# Recognition of a Nocardia DUF433 protein by a nanobody

The target, a DUF433 domain-containing protein from Nocardia: MNDRDPMPGKQEIGERTIALVIQMHQWGLTPSRILREIIRLYPNVSTPELMDVMRSAFSLPYPAVQCIGGWWADGTGELSDTDLDAFLVEEISRHYRSGTP

The starting binder, a nanobody (VHH): EVQLVESGGGLVQPGGSLRLSCAASRFNFQFFRMYWVRQAPGKGLEWVSEISHKGDSTKYPDSVKGRFTISRDNAKNTLYLQMNSLRPEDTAVYYCAASFRRVSESDLGALEYRGQGTLVTVSS

A model of the two together, with the target as the first chain:
């Protein structure tokens, strides 16, 4: 049995990870720091999965998370941590209301 | 789909000036590093200029430095190239291009989006 042959398809990020993202936000972590923590937990996570987690955690529309596509943890993207944080903090403030269903 | 449409090319005498424009649509222009590249007849692509997503960093090769100025207006989704002191060797099709990553001048094929181009001819 070869344990390194997982099912084809993307890595599924569950509701516990979404809850952790919200908790990290409440602890004051910046969006870029939160994304780095997700990457630490799921080293093979894709950019679309990162976008989906942030959308689900903060009820964001797709245009609000498109900036994640220009950011990489290794710093090679056009957007720095500071650039990403500036865009996402504003969008979270606009769309996310803590304690609202 | 990303759309980039260049304009402002034409025939100009040596020493003249032209201003190129690139209208961008169907993507969030403000997140992208933007480029001008050109292709002279029978030649490969040549990097001409680049500008950061905020417009606060610009770069030029020595061949155009001091003569060309790249700029952008993120409110209008428009990229510009002001070309002064034009020379016959500036004759080329000029392309607007966009990337999420910094693209080296030696790997211009990595530019993800490119328009159809506008022709600039510098001739007496």
């Amino acid at each position: 049995m070869n344990d390194r042959d997982p099912m084809p398809g993307k890595q599924e990020i569950g509701e516990r990870t979404i809850a952790l993202v919200i908790q990290m936000h409440q602890w004051g972590l910046t969006p870029s720091r939160i994304l780095r923590e997700i990457i630490r937990l799921y080293p093979n996570v894709s950019t679309p999965e990162l976008m989906d987690v942030m959308r689900s955690a903060f009820s964001l529309p797709y245009p609000a998370v498109q900036c994640i596509g220009g950011w990489w943890a290794d710093g090679t993207g056009e957007l720095s941590d500071t650039d990403l944080d500036a865009f996402l903090v504003e969008e979270i403030s606009r769309h996310y209301r803590s304690g609202t269903p | 789909e990303v759309q980039l449409v260049e304009s402002g090319g034409g025939l100009v005498q040596p020493g003249g000036s032209l201003r190129l424009s690139c209208a961008a649509s169907r993507f969030n222009f403000q997140f992208f590093r933007m480029y001008w590249v050109r292709q002279a007849p029978g030649k490969g692509l040549e990097w001409v200029s680049e500008i950061s997503h905020k417009g606060d960093s610009t770069k030029y090769p020595d061949s155009v430095k001091g003569r060309f100025t790249i700029s952008r207006d993120n409110a209008k989704n428009t990229l510009y190239l002001q070309m002064n002191s034009l020379r016959p060797e500036d004759t080329a099709v000029y392309y607007c291009a966009a990337s999420f990553r910094r693209v080296s001048e030696s790997d211009l094929g990595a530019l993800e989006y490119r328009g159809q181009g506008t022709l600039v001819t510098v001739s007496s």

The site centred on a target loop running from Trp72 to Leu79, flanked by helices bearing Gln66, Cys67, Gly69 and Gly70 before it and Asp83 and Phe87 after it. It offered the nanobody acidic side chains, exposed backbone and several nonpolar surfaces, and all three CDRs made contact with it.

Residues are numbered sequentially along each chain, not by an antibody scheme. All structures and binding effects described here were computed, and none was measured. Each step mutated the parent sequence, meaning the best design up to that point.

## 1. Arg33→Tyr

With Arg33→Tyr in CDR1, predicted affinity was far lower. The arginine had lain against target Glu78 and formed a salt bridge with it. Tyrosine can donate a hydrogen bond but has no positive charge to offer a carboxylate, and the variant could not be placed reliably on the target.

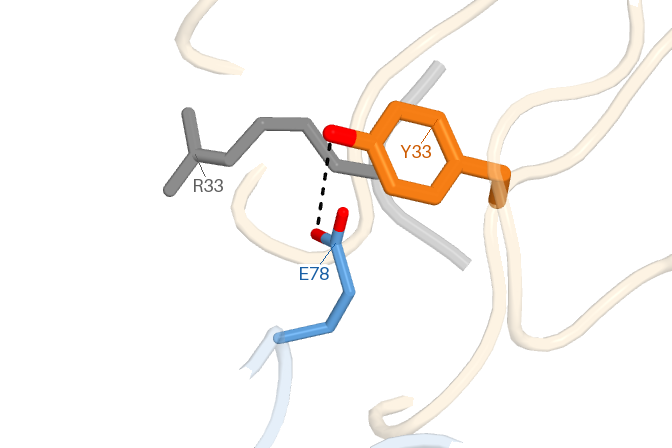
Arg33→Tyr beside target Glu78, with the old side chain in gray, the new one in orange and the target residue in blue. These views use one predicted model apiece and draw its polar contacts as dashes; the discussion ignores those that don't recur across predictions.

## 2. Arg33→Asn

Arg33→Asn also left predicted affinity far lower, and no dependable binding pose emerged. Asparagine is polar, but neutral and much shorter than arginine. Since a large and a small neutral residue both fared badly, the charge pairing with target Glu78 was probably what mattered. Arg33 was retained.

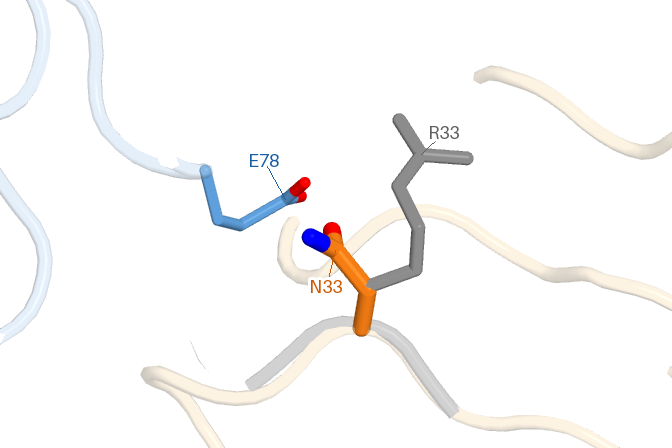
Arg33→Asn, superimposed on the parent's pose, with target Glu78.

## 3. Arg101→Ser

In CDR3, Arg101→Ser lowered predicted affinity. Arginine had rested against target Trp72 and hydrogen-bonded to Thr76, whereas serine only grazed Trp72. Elsewhere, binder His53 gained a hydrogen bond to the target's Glu78 backbone, but binder Asn28 and Arg102 lost theirs to Gln66 and the Gly77 backbone, respectively. Shortening one side chain appeared to unsettle other contacts too, and the mutation was dropped.

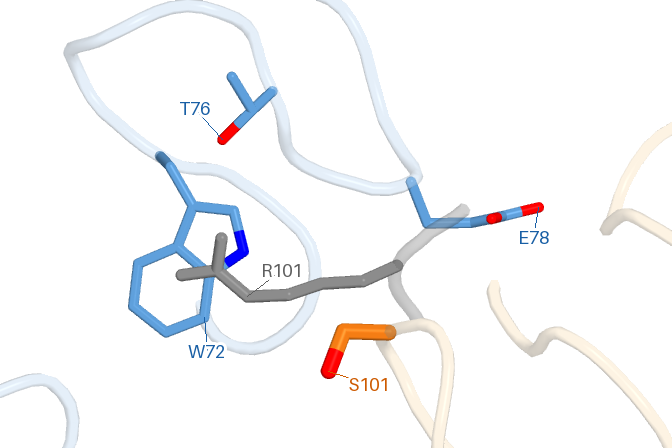
Arg101→Ser with target Trp72, Thr76 and Glu78.

## 4. Arg102→Ser

Predicted affinity was essentially unchanged by Arg102→Ser. The arginine's hydrogen bond to the backbone of target Gly77 disappeared, and serine made no lasting contact, while the backbone of binder Asn28 gained a bond to target Gln66. Either the lost bond was worth little or the new one offset it. The parent sequence stood.

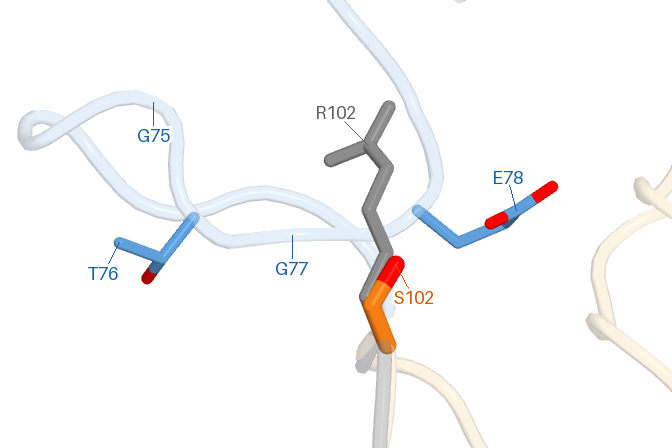
Arg102→Ser alongside target Gly75, Thr76, Gly77 and Glu78.

## 5. Arg101→Leu

Arg101→Leu gave a much lower predicted affinity and was not kept. Leucine could in principle supply nonpolar contact with target Trp72, but its side chain cannot reproduce arginine's hydrogen bond to Thr76. The variant had no trustworthy pose, suggesting that hydrocarbon bulk alone was not enough here.

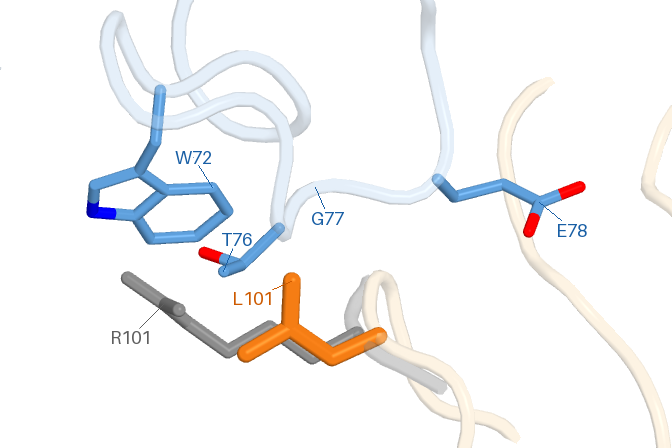
Arg101→Leu, overlaid on the parent's pose, with target Trp72, Thr76, Gly77 and Glu78.

## 6. Arg102→Tyr

After Arg102→Tyr, predicted affinity was lower. Like serine, tyrosine gave up the bond to the target's Gly77 backbone and found no stable partner. This time binder Asn28 also lost its hydrogen bond to target Gln66. That indirect loss may have separated the two outcomes, which the contacts at position 102 alone did not explain. Arg102 stayed.

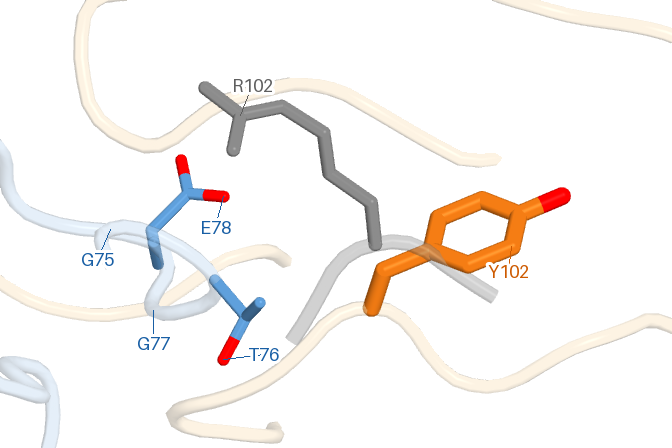
Arg102→Tyr alongside the target segment from Gly75 to Glu78.

## 7. His53→Lys

The CDR2 mutation His53→Lys sharply lowered predicted affinity. Histidine had hydrogen-bonded to target Glu78 through both backbone and side chain while fitting against Glu78, Leu79 and Asp83. With lysine, the binder's placement became uncertain. A positive charge might seem suited to these acidic neighbours, but a flexible chain apparently could not stand in for a flat ring.

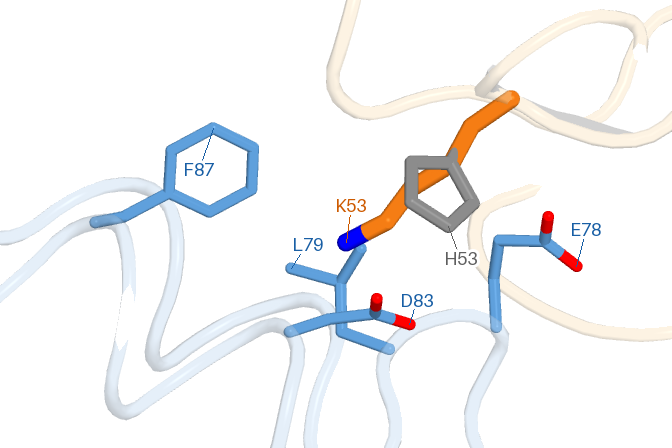
His53→Lys, superimposed on the parent's pose, with target Glu78, Leu79, Asp83 and Phe87.

## 8. Arg101→Glu

Predicted affinity was far lower with Arg101→Glu. Where arginine had engaged target Trp72 and Thr76, no reliable contacts could be assigned to glutamate. The mutation reversed the charge facing a target loop that already carried Asp74 and Glu78, so repulsion plausibly added to the cost of losing arginine. It was discarded.

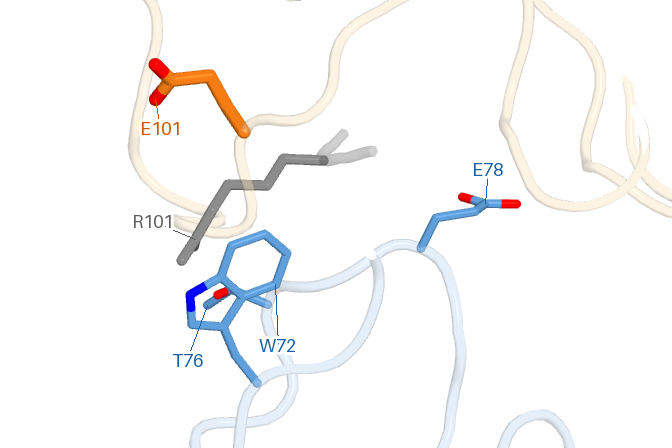
Arg101→Glu, overlaid on the parent's pose, with target Trp72, Thr76 and Glu78.

## 9. His53→Ala

His53→Ala brought a large fall in predicted affinity, with no well-defined complex. A methyl group can neither hydrogen-bond to target Glu78 nor cover the surface that histidine had spanned across Glu78, Leu79 and Asp83. Together with the lysine result, this pointed to a need for a ring capable of hydrogen bonding. The parent sequence was unchanged.

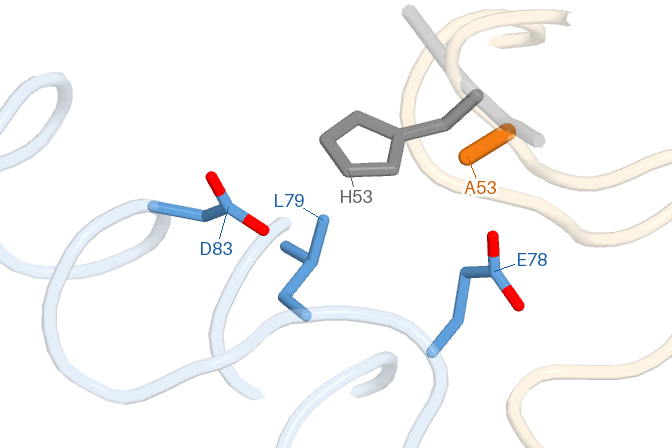
His53→Ala with target Glu78, Leu79 and Asp83.

## 10. Phe31→Glu

Phe31→Glu in CDR1 made predicted affinity much lower. The phenyl ring had nestled among target Gln66, Cys67, Leu79 and Phe87, a largely nonpolar patch, whereas the glutamate variant found no convincing pose. Burying a carboxylate there would probably strip it of water without supplying a countercharge. Phe31 was kept.

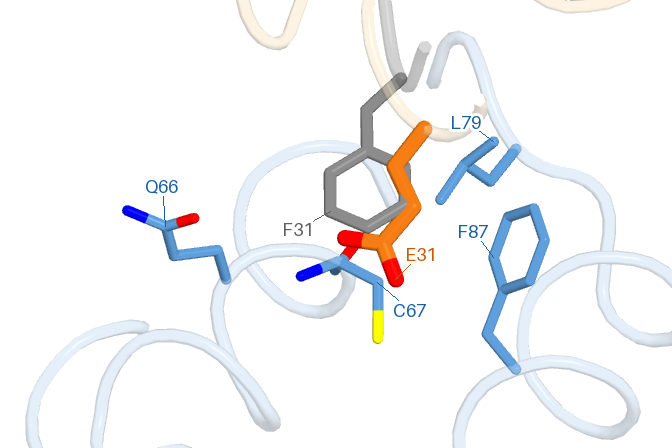
Phe31→Glu with target Gln66, Cys67, Leu79 and Phe87.

## 11. Ser52→His

With Ser52→His in CDR2, predicted affinity was lower. Serine had only brushed target Glu78, so there was little direct contact to lose, yet the variant's binding geometry was unresolved. The larger side chain may have crowded the binder residues gathered around that glutamate. Serine remained in place.

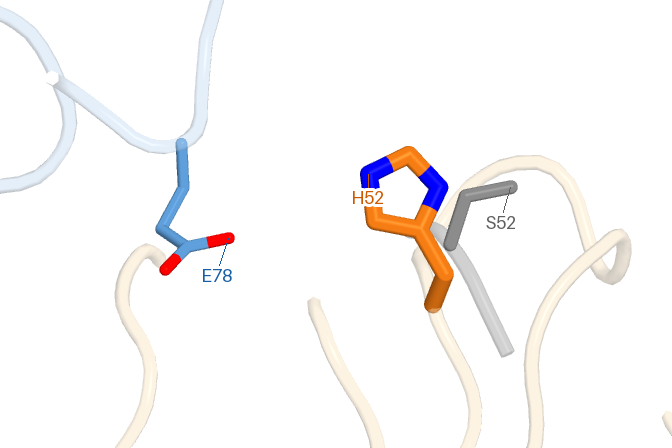
Ser52→His beside target Glu78.

## 12. Phe100→Ser

With Phe100→Ser in CDR3, predicted affinity was far higher. Phenylalanine had pressed against target Gly69, Gly70 and Trp72. Serine exchanged that packing for a hydrogen bond to Trp72 and preserved the backbone-to-backbone bond with Glu78.

Other binder residues gained contacts as well. Arg101 formed a salt bridge with target Asp74, Arg102 made a backbone-to-backbone bond with Thr76, and Asn28 settled against Gln66. A small polar residue probably allowed CDR3 to fit the target loop more closely than the bulky ring had. This variant became the parent sequence.

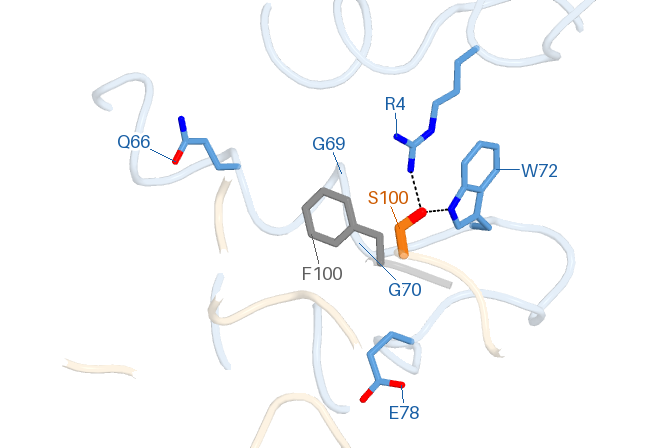
Phe100→Ser with target Arg4, Gln66, Gly69, Gly70, Trp72 and Glu78.

## 13. Ser100→Val

Ser100→Val lowered predicted affinity relative to the new parent sequence. Valine kept the backbone bond with target Glu78 and leaned on Gly70 and Trp72, but lacked the hydroxyl that had bonded to Trp72. Binder Arg101 lost its salt bridge to Asp74 and its packing against Thr76, and Arg102 lost its backbone bond with Thr76. A new contact between binder Gln30 and target Phe87 evidently did not compensate. Even modest nonpolar bulk seemed to disturb the fit, and Ser100 was retained.

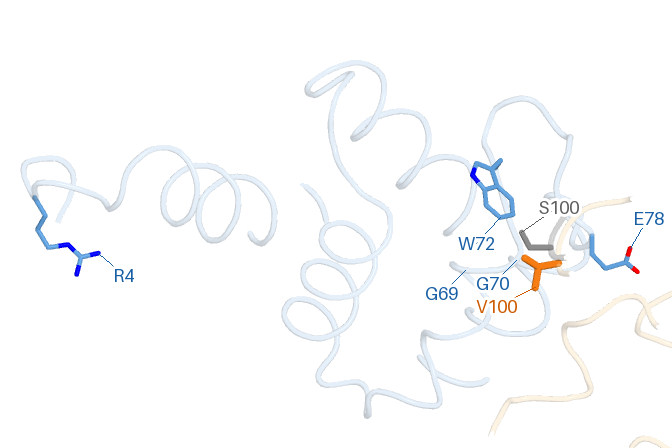
Ser100→Val with target Arg4, Gly69, Gly70, Trp72 and Glu78.

## 14. Asn28→Gln

Asn28→Gln in CDR1 left predicted affinity about the same. Both amides lay against target Gln66, and the extra methylene group added no new interaction. The position appeared to tolerate this small change in length, and the parent sequence kept asparagine.

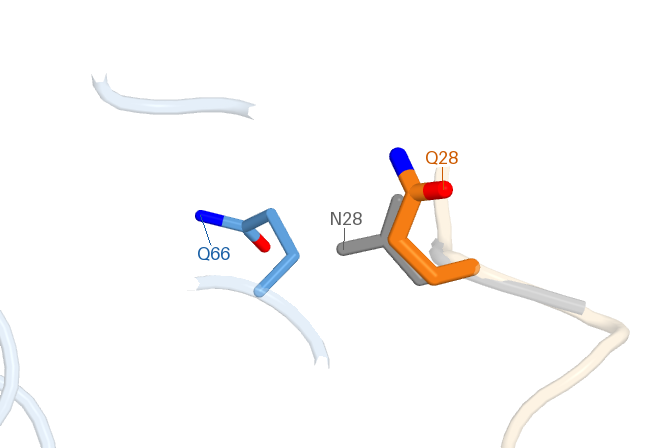
Asn28→Gln beside target Gln66.

## 15. His53→Trp

Predicted affinity was higher after His53→Trp. Tryptophan maintained the bond from its backbone to target Glu78 and the packing against Glu78, Leu79 and Asp83, while the side-chain hydrogen bond moved from Glu78 to Asp83. Binder Asn28 also gained a bond to the backbone of target Gln66. Unlike lysine or alanine, tryptophan preserves a flat ring with an NH donor, and its broader face probably covered this surface better. The mutation joined Ser100 in the parent sequence.

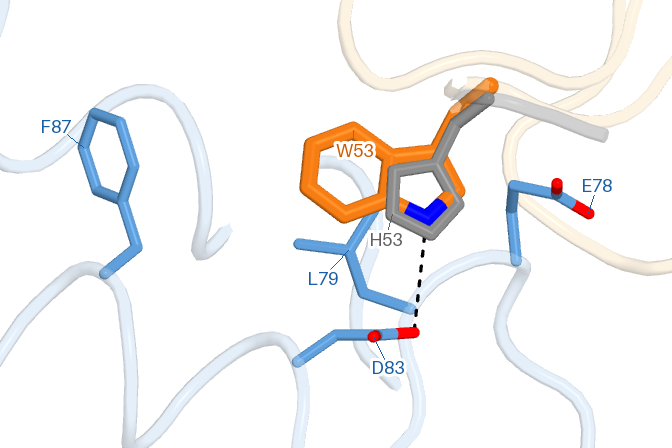
His53→Trp with target Glu78, Leu79, Asp83 and Phe87.

## 16. Arg101→Tyr

Arg101→Tyr resulted in far lower predicted affinity. In this parent sequence, arginine lay against target Trp72 and Thr76, hydrogen-bonded to Thr76 and paired with Asp74. The tyrosine variant could not be positioned with confidence. An aromatic ring apparently did not replace the combined reach, charge and hydrogen bonding of arginine, which was kept.

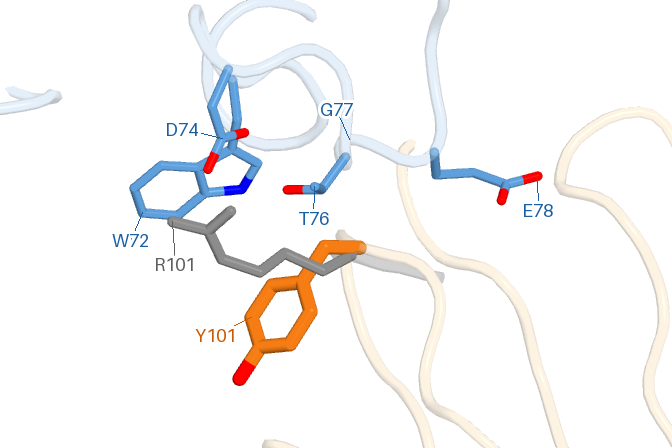
Arg101→Tyr, superimposed on the parent's pose, with target Trp72, Asp74, Thr76, Gly77 and Glu78.

## 17. Ser52→Tyr

Under Ser52→Tyr, predicted affinity dropped steeply. Tyrosine, like serine, made only glancing contact with target Glu78, so the contacts did not account for the loss. As with histidine, a ring may have been too bulky for this part of CDR2. The mutation was not carried forward.

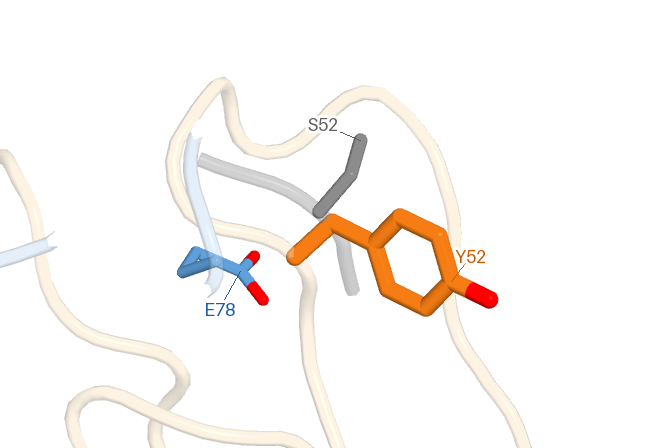
Ser52→Tyr beside target Glu78.

## The resulting design

The best design carried Phe100→Ser/His53→Trp: EVQLVESGGGLVQPGGSLRLSCAASRFNFQFFRMYWVRQAPGKGLEWVSEISWKGDSTKYPDSVKGRFTISRDNAKNTLYLQMNSLRPEDTAVYYCAASSRRVSESDLGALEYRGQGTLVTVSS

Its predicted affinity was far higher than that of the starting nanobody, although the interface was modelled with only moderate confidence.

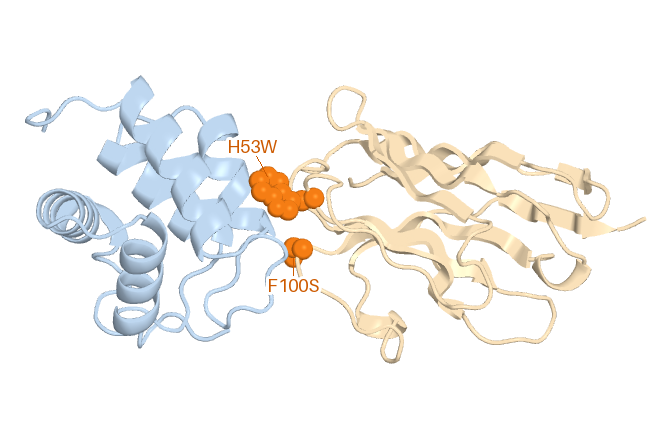
The whole final complex, with the target in pale blue, the binder in pale orange and the Phe100→Ser/His53→Trp side chains as orange spheres.

## What the target asks of a binder

The predictions favored a binder that met the acidic target loop with two arginines: Arg33 paired with target Glu78, and Arg101 reaching across Trp72 and Thr76 to Asp74. They also favored two aromatic residues. Binder Phe31 covered the nonpolar patch of Cys67, Leu79 and Phe87, while position 53 called for a hydrogen-bonding ring against Glu78, Leu79 and Asp83, with tryptophan preferred to histidine.

Small polar side chains did best at binder positions 52 and 100, with Ser100 bonding to target Trp72 and apparently letting its neighbours engage the loop. Positions 28 and 102 were more forgiving, accepting glutamine and serine, respectively, with little predicted change.

The predictions argued against replacing Arg33 or Arg101, placing an acid at 31 or 101, removing the ring at 53, putting nonpolar bulk at 100, or introducing a ring at 52 or 102. Positive charge and aromatic surface were each favored only at particular positions: lysine fared badly at 53 despite the nearby acids, and the largest predicted gain came from giving up a ring that already touched the target.